Client: My target is the periplasmic heavy metal sensor from Marichromatium, possibly just one domain of it, and I have a 72-residue minibinder. How does it sit?

Target: MSLSRPRTLALLCAFAIAPALAQEPPRTQADDHHGTMHEVELLSLPHTRLPVAILELPTEQRERIQRALLQVYPARIMPRIEQAQSLERRLRTAVLERGATVAELAPELDELARLEREITELRIEALGRLRELTSAEQFTRLTTPVAAEVAR

Starting design: ERFSEIARRTGTQEEFVRAGVRYLRARADEDPLEVAAEILENLPPGASIEFGLHVLNVLLTVTPELEEAAAQ

Consultant: All structures and binding effects here come from computation, not measurement. The binder rests mainly on its third and fourth helices. Its L33, A36, L40, I49, L53 and L56 cover a hydrophobic target patch spanning L50 to L55. Binder E50 forms a salt bridge with target R123, while binder N57 and T61 hydrogen-bond to target Q66. Each step is compared with the reference, the best design so far.

Client: What happens with P45A, in a binder loop?

Consultant: The predicted effect is neutral, so the reference stays. The proline has no steady contact, and alanine only grazes target R27. The pose shifts and binder L53 leaves target L50, at no apparent cost.

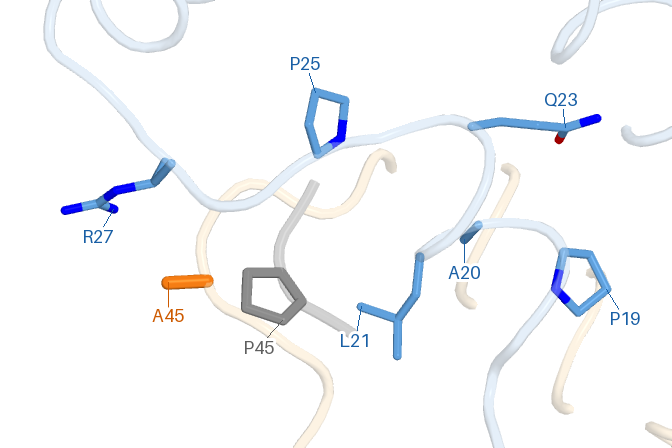
P45A near target P25 and R27, with the old side chain gray, the new one orange and target residues blue. Here and below, any dashes link polar atoms that lie close in one sampled model; a bond that most other predictions lack is treated as absent in the text.

Client: And I39R, L40N and E41M together, in helix 3?

Consultant: They are predicted to weaken binding greatly, and no reliable pose emerges. In the reference, binder I39 touches target F15, and binder L40 covers target P51, V52 and L55. Making both polar plausibly spoils that packing, though the changes cannot be judged separately.

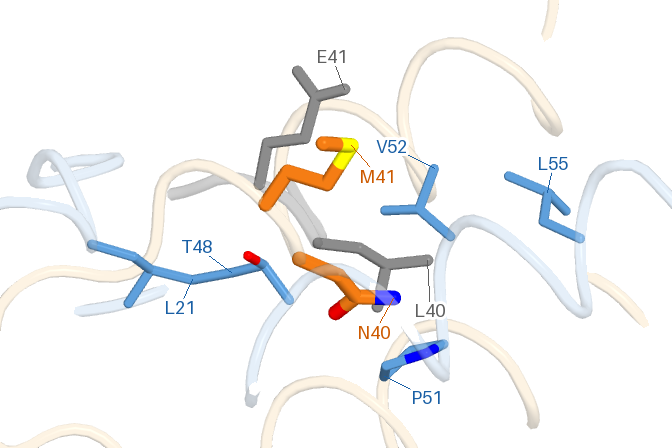
L40N and E41M, laid onto the reference pose, near target T48, P51, V52 and L55.

Client: What about L60V, in helix 4?

Consultant: The predicted effect is strongly negative, with no dependable placement of the binder. The leucine lies against target R62 and Q66. Valine is shorter and less comfortable in a helix, so reach or helix stability may suffer.

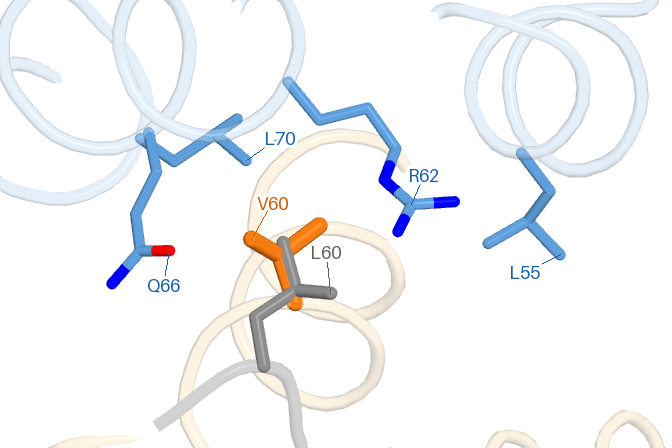
L60V with target L55, R62, Q66 and L70.

Client: Suppose A36L, E50L and F51L go in together?

Consultant: Predicted binding weakens sharply. In a shifted pose, binder L36 still meets target L55, but binder L51 loses target M78. Leucine at 50 keeps target I77 and M78 while giving up P74 and the R123 salt bridge. Losing that charge pair is a plausible cause, though it isn't isolated.

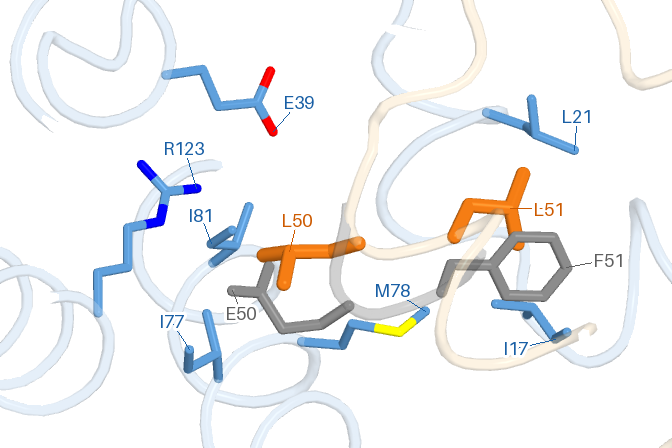
E50L and F51L near target I77, M78, I81 and R123.

Client: How does F51E fare alone?

Consultant: Predicted binding is about the same, and the change isn't kept. Glutamate still touches target M78, and adds contact with target L11 and a salt bridge to target R7. The pose moves, parting binder L53 from target L50. The aromatic ring seems dispensable.

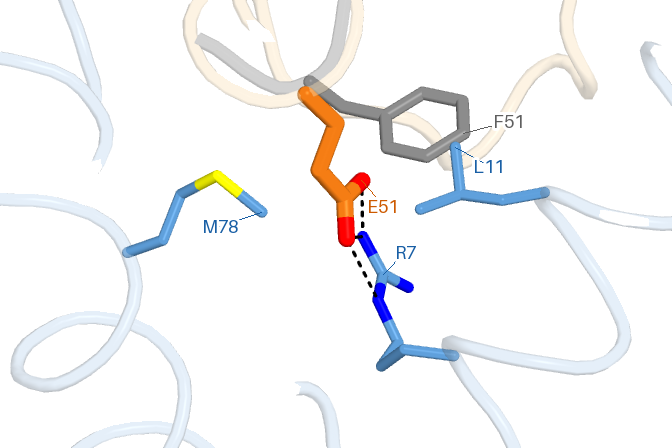
F51E with target R7, L11 and M78.

Client: What do E41F, F51M and N57Q do?

Consultant: Their predicted effect is very negative, leaving the pose uncertain. Binder N57 normally hydrogen-bonds to target Q66 and leans on L70, and a longer glutamine might fit poorly there. The other changes could also be responsible.

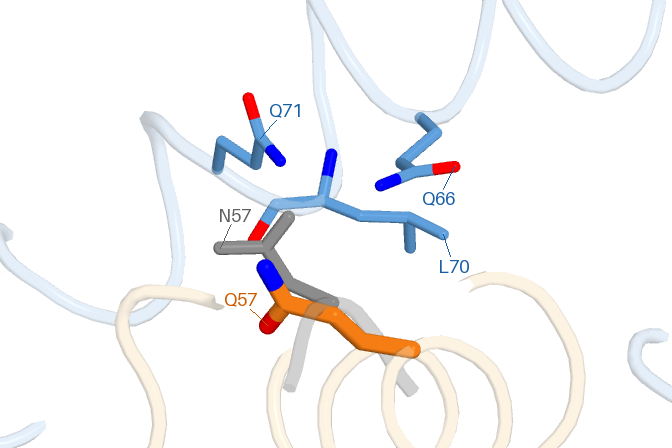
N57Q with target Q66, L70 and Q71.

Client: And A36V, in helix 3?

Consultant: It makes little predicted difference, so alanine stays. Either side chain rests on target L55, suggesting room for a little more bulk. The pose shifts, and binder F51 loses target M78.

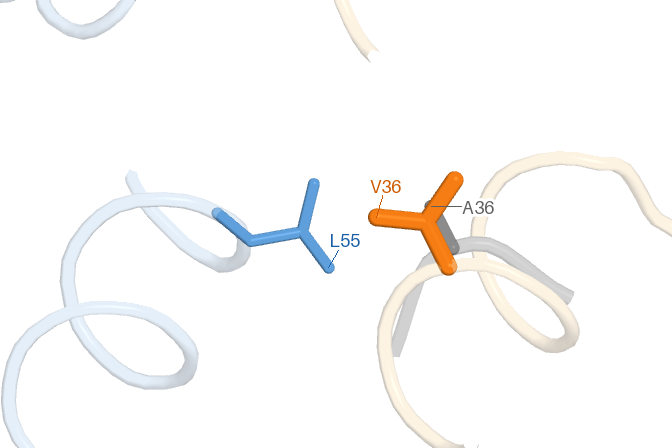
A36V beside target L55.

Client: What about T61D, in helix 4?

Consultant: This is predicted to strengthen binding, and it becomes the reference. Threonine and aspartate both hydrogen-bond to target Q66. The pose adjusts, perhaps improving that bond's geometry, but the contacts alone don't explain the gain.

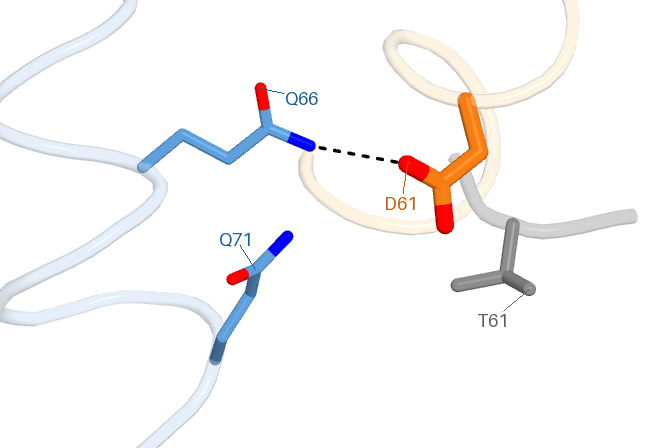
T61D with target Q66 and Q71.

Client: Now A37L, L40I and E41P, all in helix 3?

Consultant: The predicted effect is heavily negative. Yet in the shifted pose, binder L37 presses on target L55, binder I40 adds target T48, and binder P41 sits against target V52. Those contacts don't account for the loss; proline, lacking a backbone NH, may strain the helix.

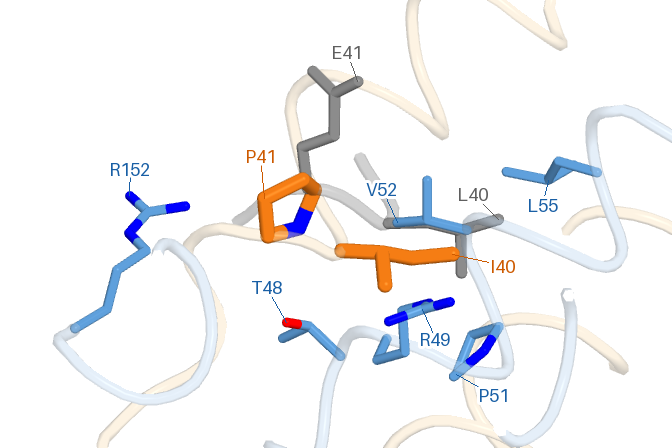
L40I and E41P near target T48, P51, V52 and L55.

Client: How about L33K, I49T and E50R?

Consultant: Together they are predicted to weaken binding severely, with no convincing pose. Binder L33 and I49, which cover target L55 and L50 respectively, become polar, and the acid paired with target R123 becomes positive. Any of these could hurt.

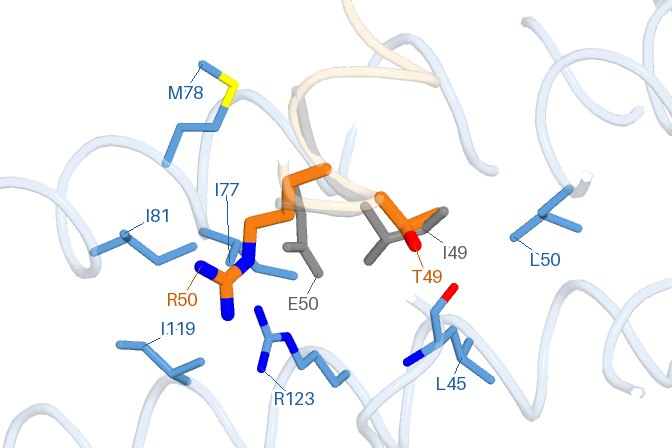
I49T and E50R, laid onto the reference pose, near target L50, I77, M78 and R123.

Client: And L56R, in helix 4?

Consultant: Its predicted effect is strongly negative, and the binder finds no settled position. The leucine nestles among target P51, I54, L55 and L70. Arginine would probably bury a charge in that hydrophobic hollow.

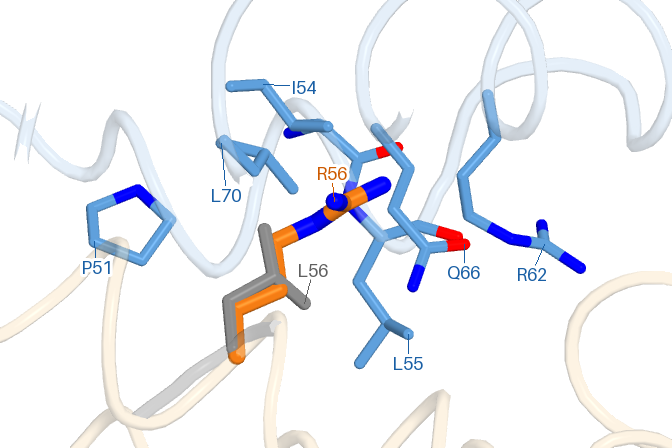
L56R, laid onto the reference pose, among target P51, I54, L55 and L70.

Client: What comes of L40Y, I49V and F51R?

Consultant: Predicted binding is much weaker, again without a trustworthy pose. Tyrosine may crowd target P51 and V52, valine may fall short of target L50, and arginine replaces a ring against target M78. Their shares are unknown.

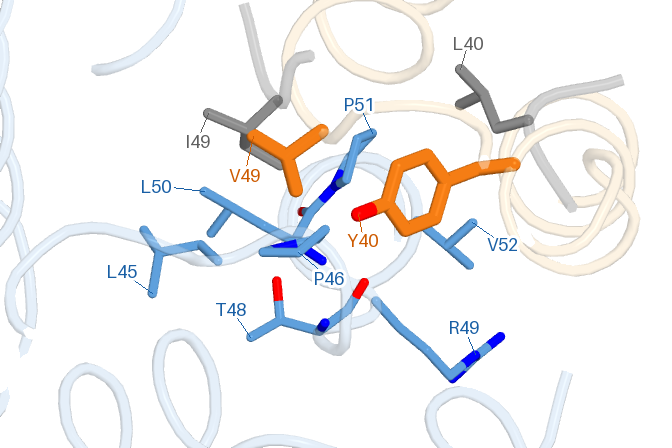
L40Y and I49V, laid onto the reference pose, near target L50, P51 and V52.

Client: What about G11E, N57D and P64R?

Consultant: The predicted effect is positive, and all three join T61D in the reference. Binder D57 keeps target Q66 and L70, adding a backbone hydrogen bond with Q66 and a hydrogen bond to Q71. Binder R64 also bonds to Q66, where proline had no steady contact. Loop position 11 stays off the target, and binder H54 loses target M78. The richer polar network may explain the gain, but no single change can take credit.

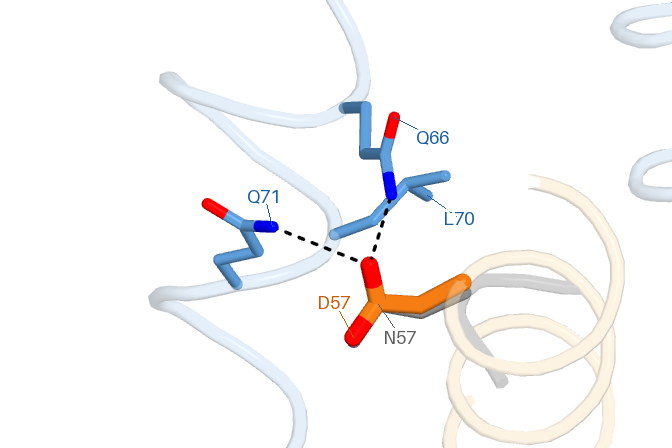
N57D with target Q66, L70 and Q71.

Client: And L60R?

Consultant: It is predicted to weaken binding greatly. Leucine rests on target Q66, whereas arginine brings a positive charge near target R62, and binder L33 loses its contact with R62. Repulsion probably contributes, though valine's result suggests leucine's shape matters too.

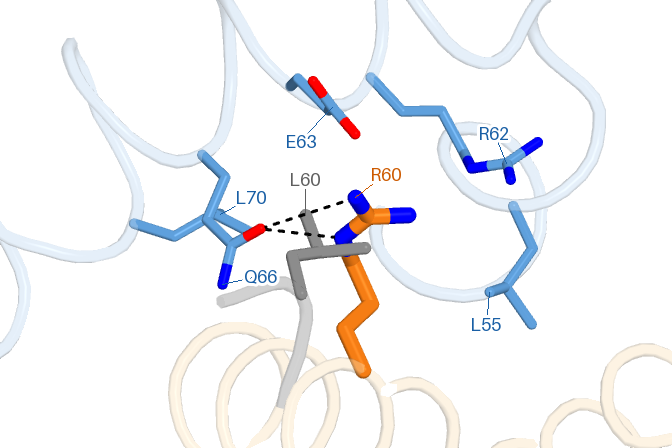
L60R near target R62, E63 and Q66.

Client: How does L33F do, in helix 3?

Consultant: Predicted binding is essentially unchanged, so leucine remains. Both side chains lie against target L55 and R62, so this site appears to accept either bulky hydrophobic group.

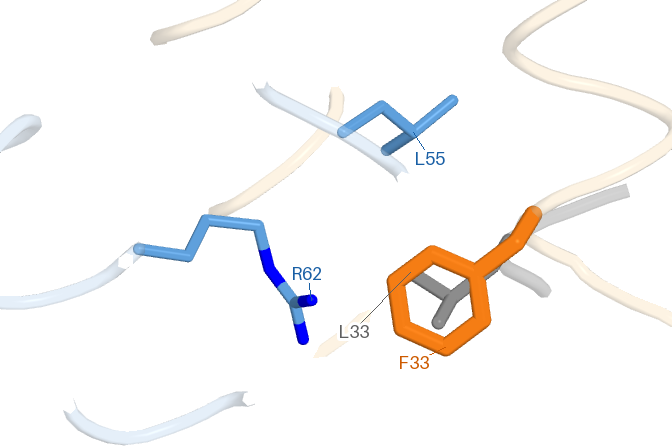
L33F with target L55 and R62.

Client: What if D61N removes that position's charge?

Consultant: The predicted effect is neutral, and the reference keeps aspartate. Asparagine preserves the hydrogen bond to target Q66, and binder D57 gains packing against target Q71. The shape and hydrogen bonding these side chains share seem to matter more than charge.

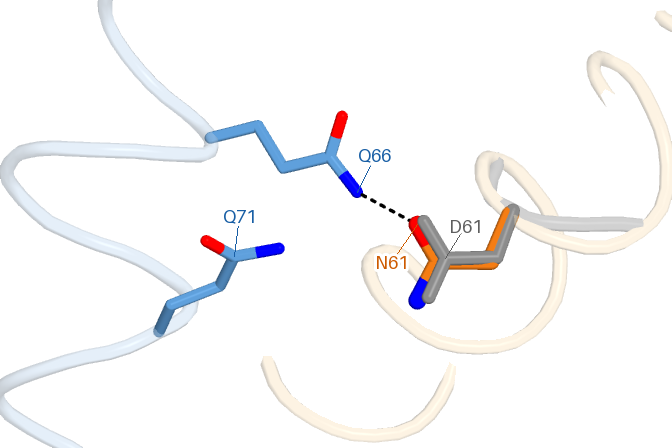
D61N, with the old binder laid onto the new pose, beside target Q66 and Q71.

Client: And A47M, I49S and L60P?

Consultant: They are predicted to weaken binding by a wide margin. Binder loop position 47 loses its backbone hydrogen bond to target H47. Serine at 49 trades target H47 and L50 for L45, and proline at 60 hardly reaches target Q66. Binder R64 swaps Q66 for a salt bridge with target E63, while binder L33 and A36 lose target R62 and L55 respectively. Proline may distort helix 4, but the causes are entangled.

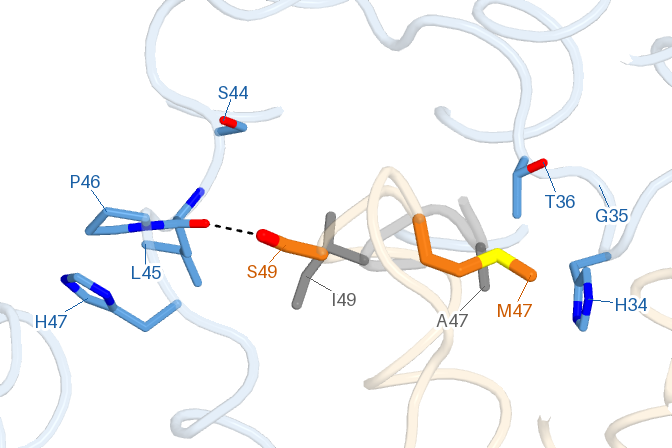
I49S and A47M near target L45, P46 and H47.

Client: What about E50D?

Consultant: There is little predicted change, so glutamate stays. The shorter acid keeps target I77 and the R123 salt bridge, but loses P74 and M78 and approaches the like charge of target E39. Binder H54 replaces F51 against M78. The retained salt bridge may be what counts.

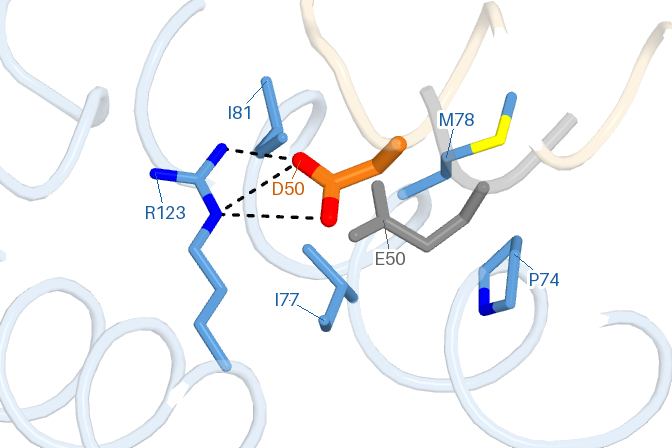
E50D with target P74, I77, M78 and R123.

Client: Which design is best overall?

Consultant: The one carrying G11E, N57D, T61D and P64R. It is predicted to bind far more strongly than the start, with a confidently modelled interface.

Final design: ERFSEIARRTETQEEFVRAGVRYLRARADEDPLEVAAEILENLPPGASIEFGLHVLDVLLDVTRELEEAAAQ

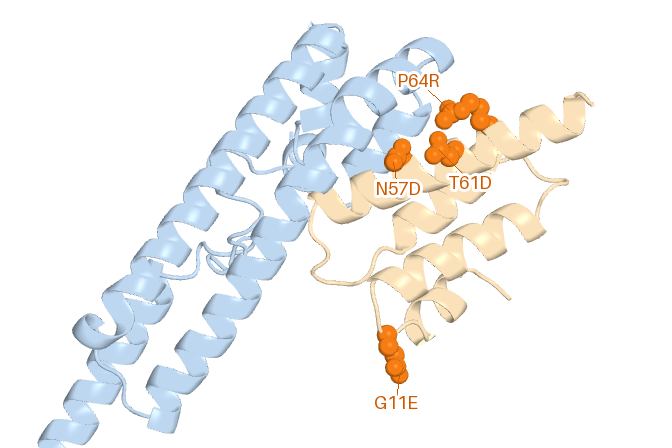
The final complex, with the target pale blue, the binder pale orange and side chains that differ from the start as orange spheres.

Client: So what does this target want from a binder?

Consultant: The predictions favor a hydrophobic center with polar contacts on either side. Binder L56 fills the hollow of target P51, I54, L55 and L70, supported by binder L40, I49 and L53. Position 33 accepts leucine or phenylalanine, and 36 alanine or valine. Position 60 prefers leucine to the alternatives tried.

On one side, target Q66 and Q71 favor hydrogen-bonding partners: aspartate or asparagine at binder 61, plus D57 and R64, whose benefit appears only in combination with G11E. On the other, target R123 pairs with either acid at binder 50, while 51 is more permissive.

The predictions argue against arginine at 56 or 60 and valine at 60. Less certainly, since these come from combined changes, they also disfavor polar replacements over the hydrophobic patch, losing the acid at 50, and new prolines in the contacting helices.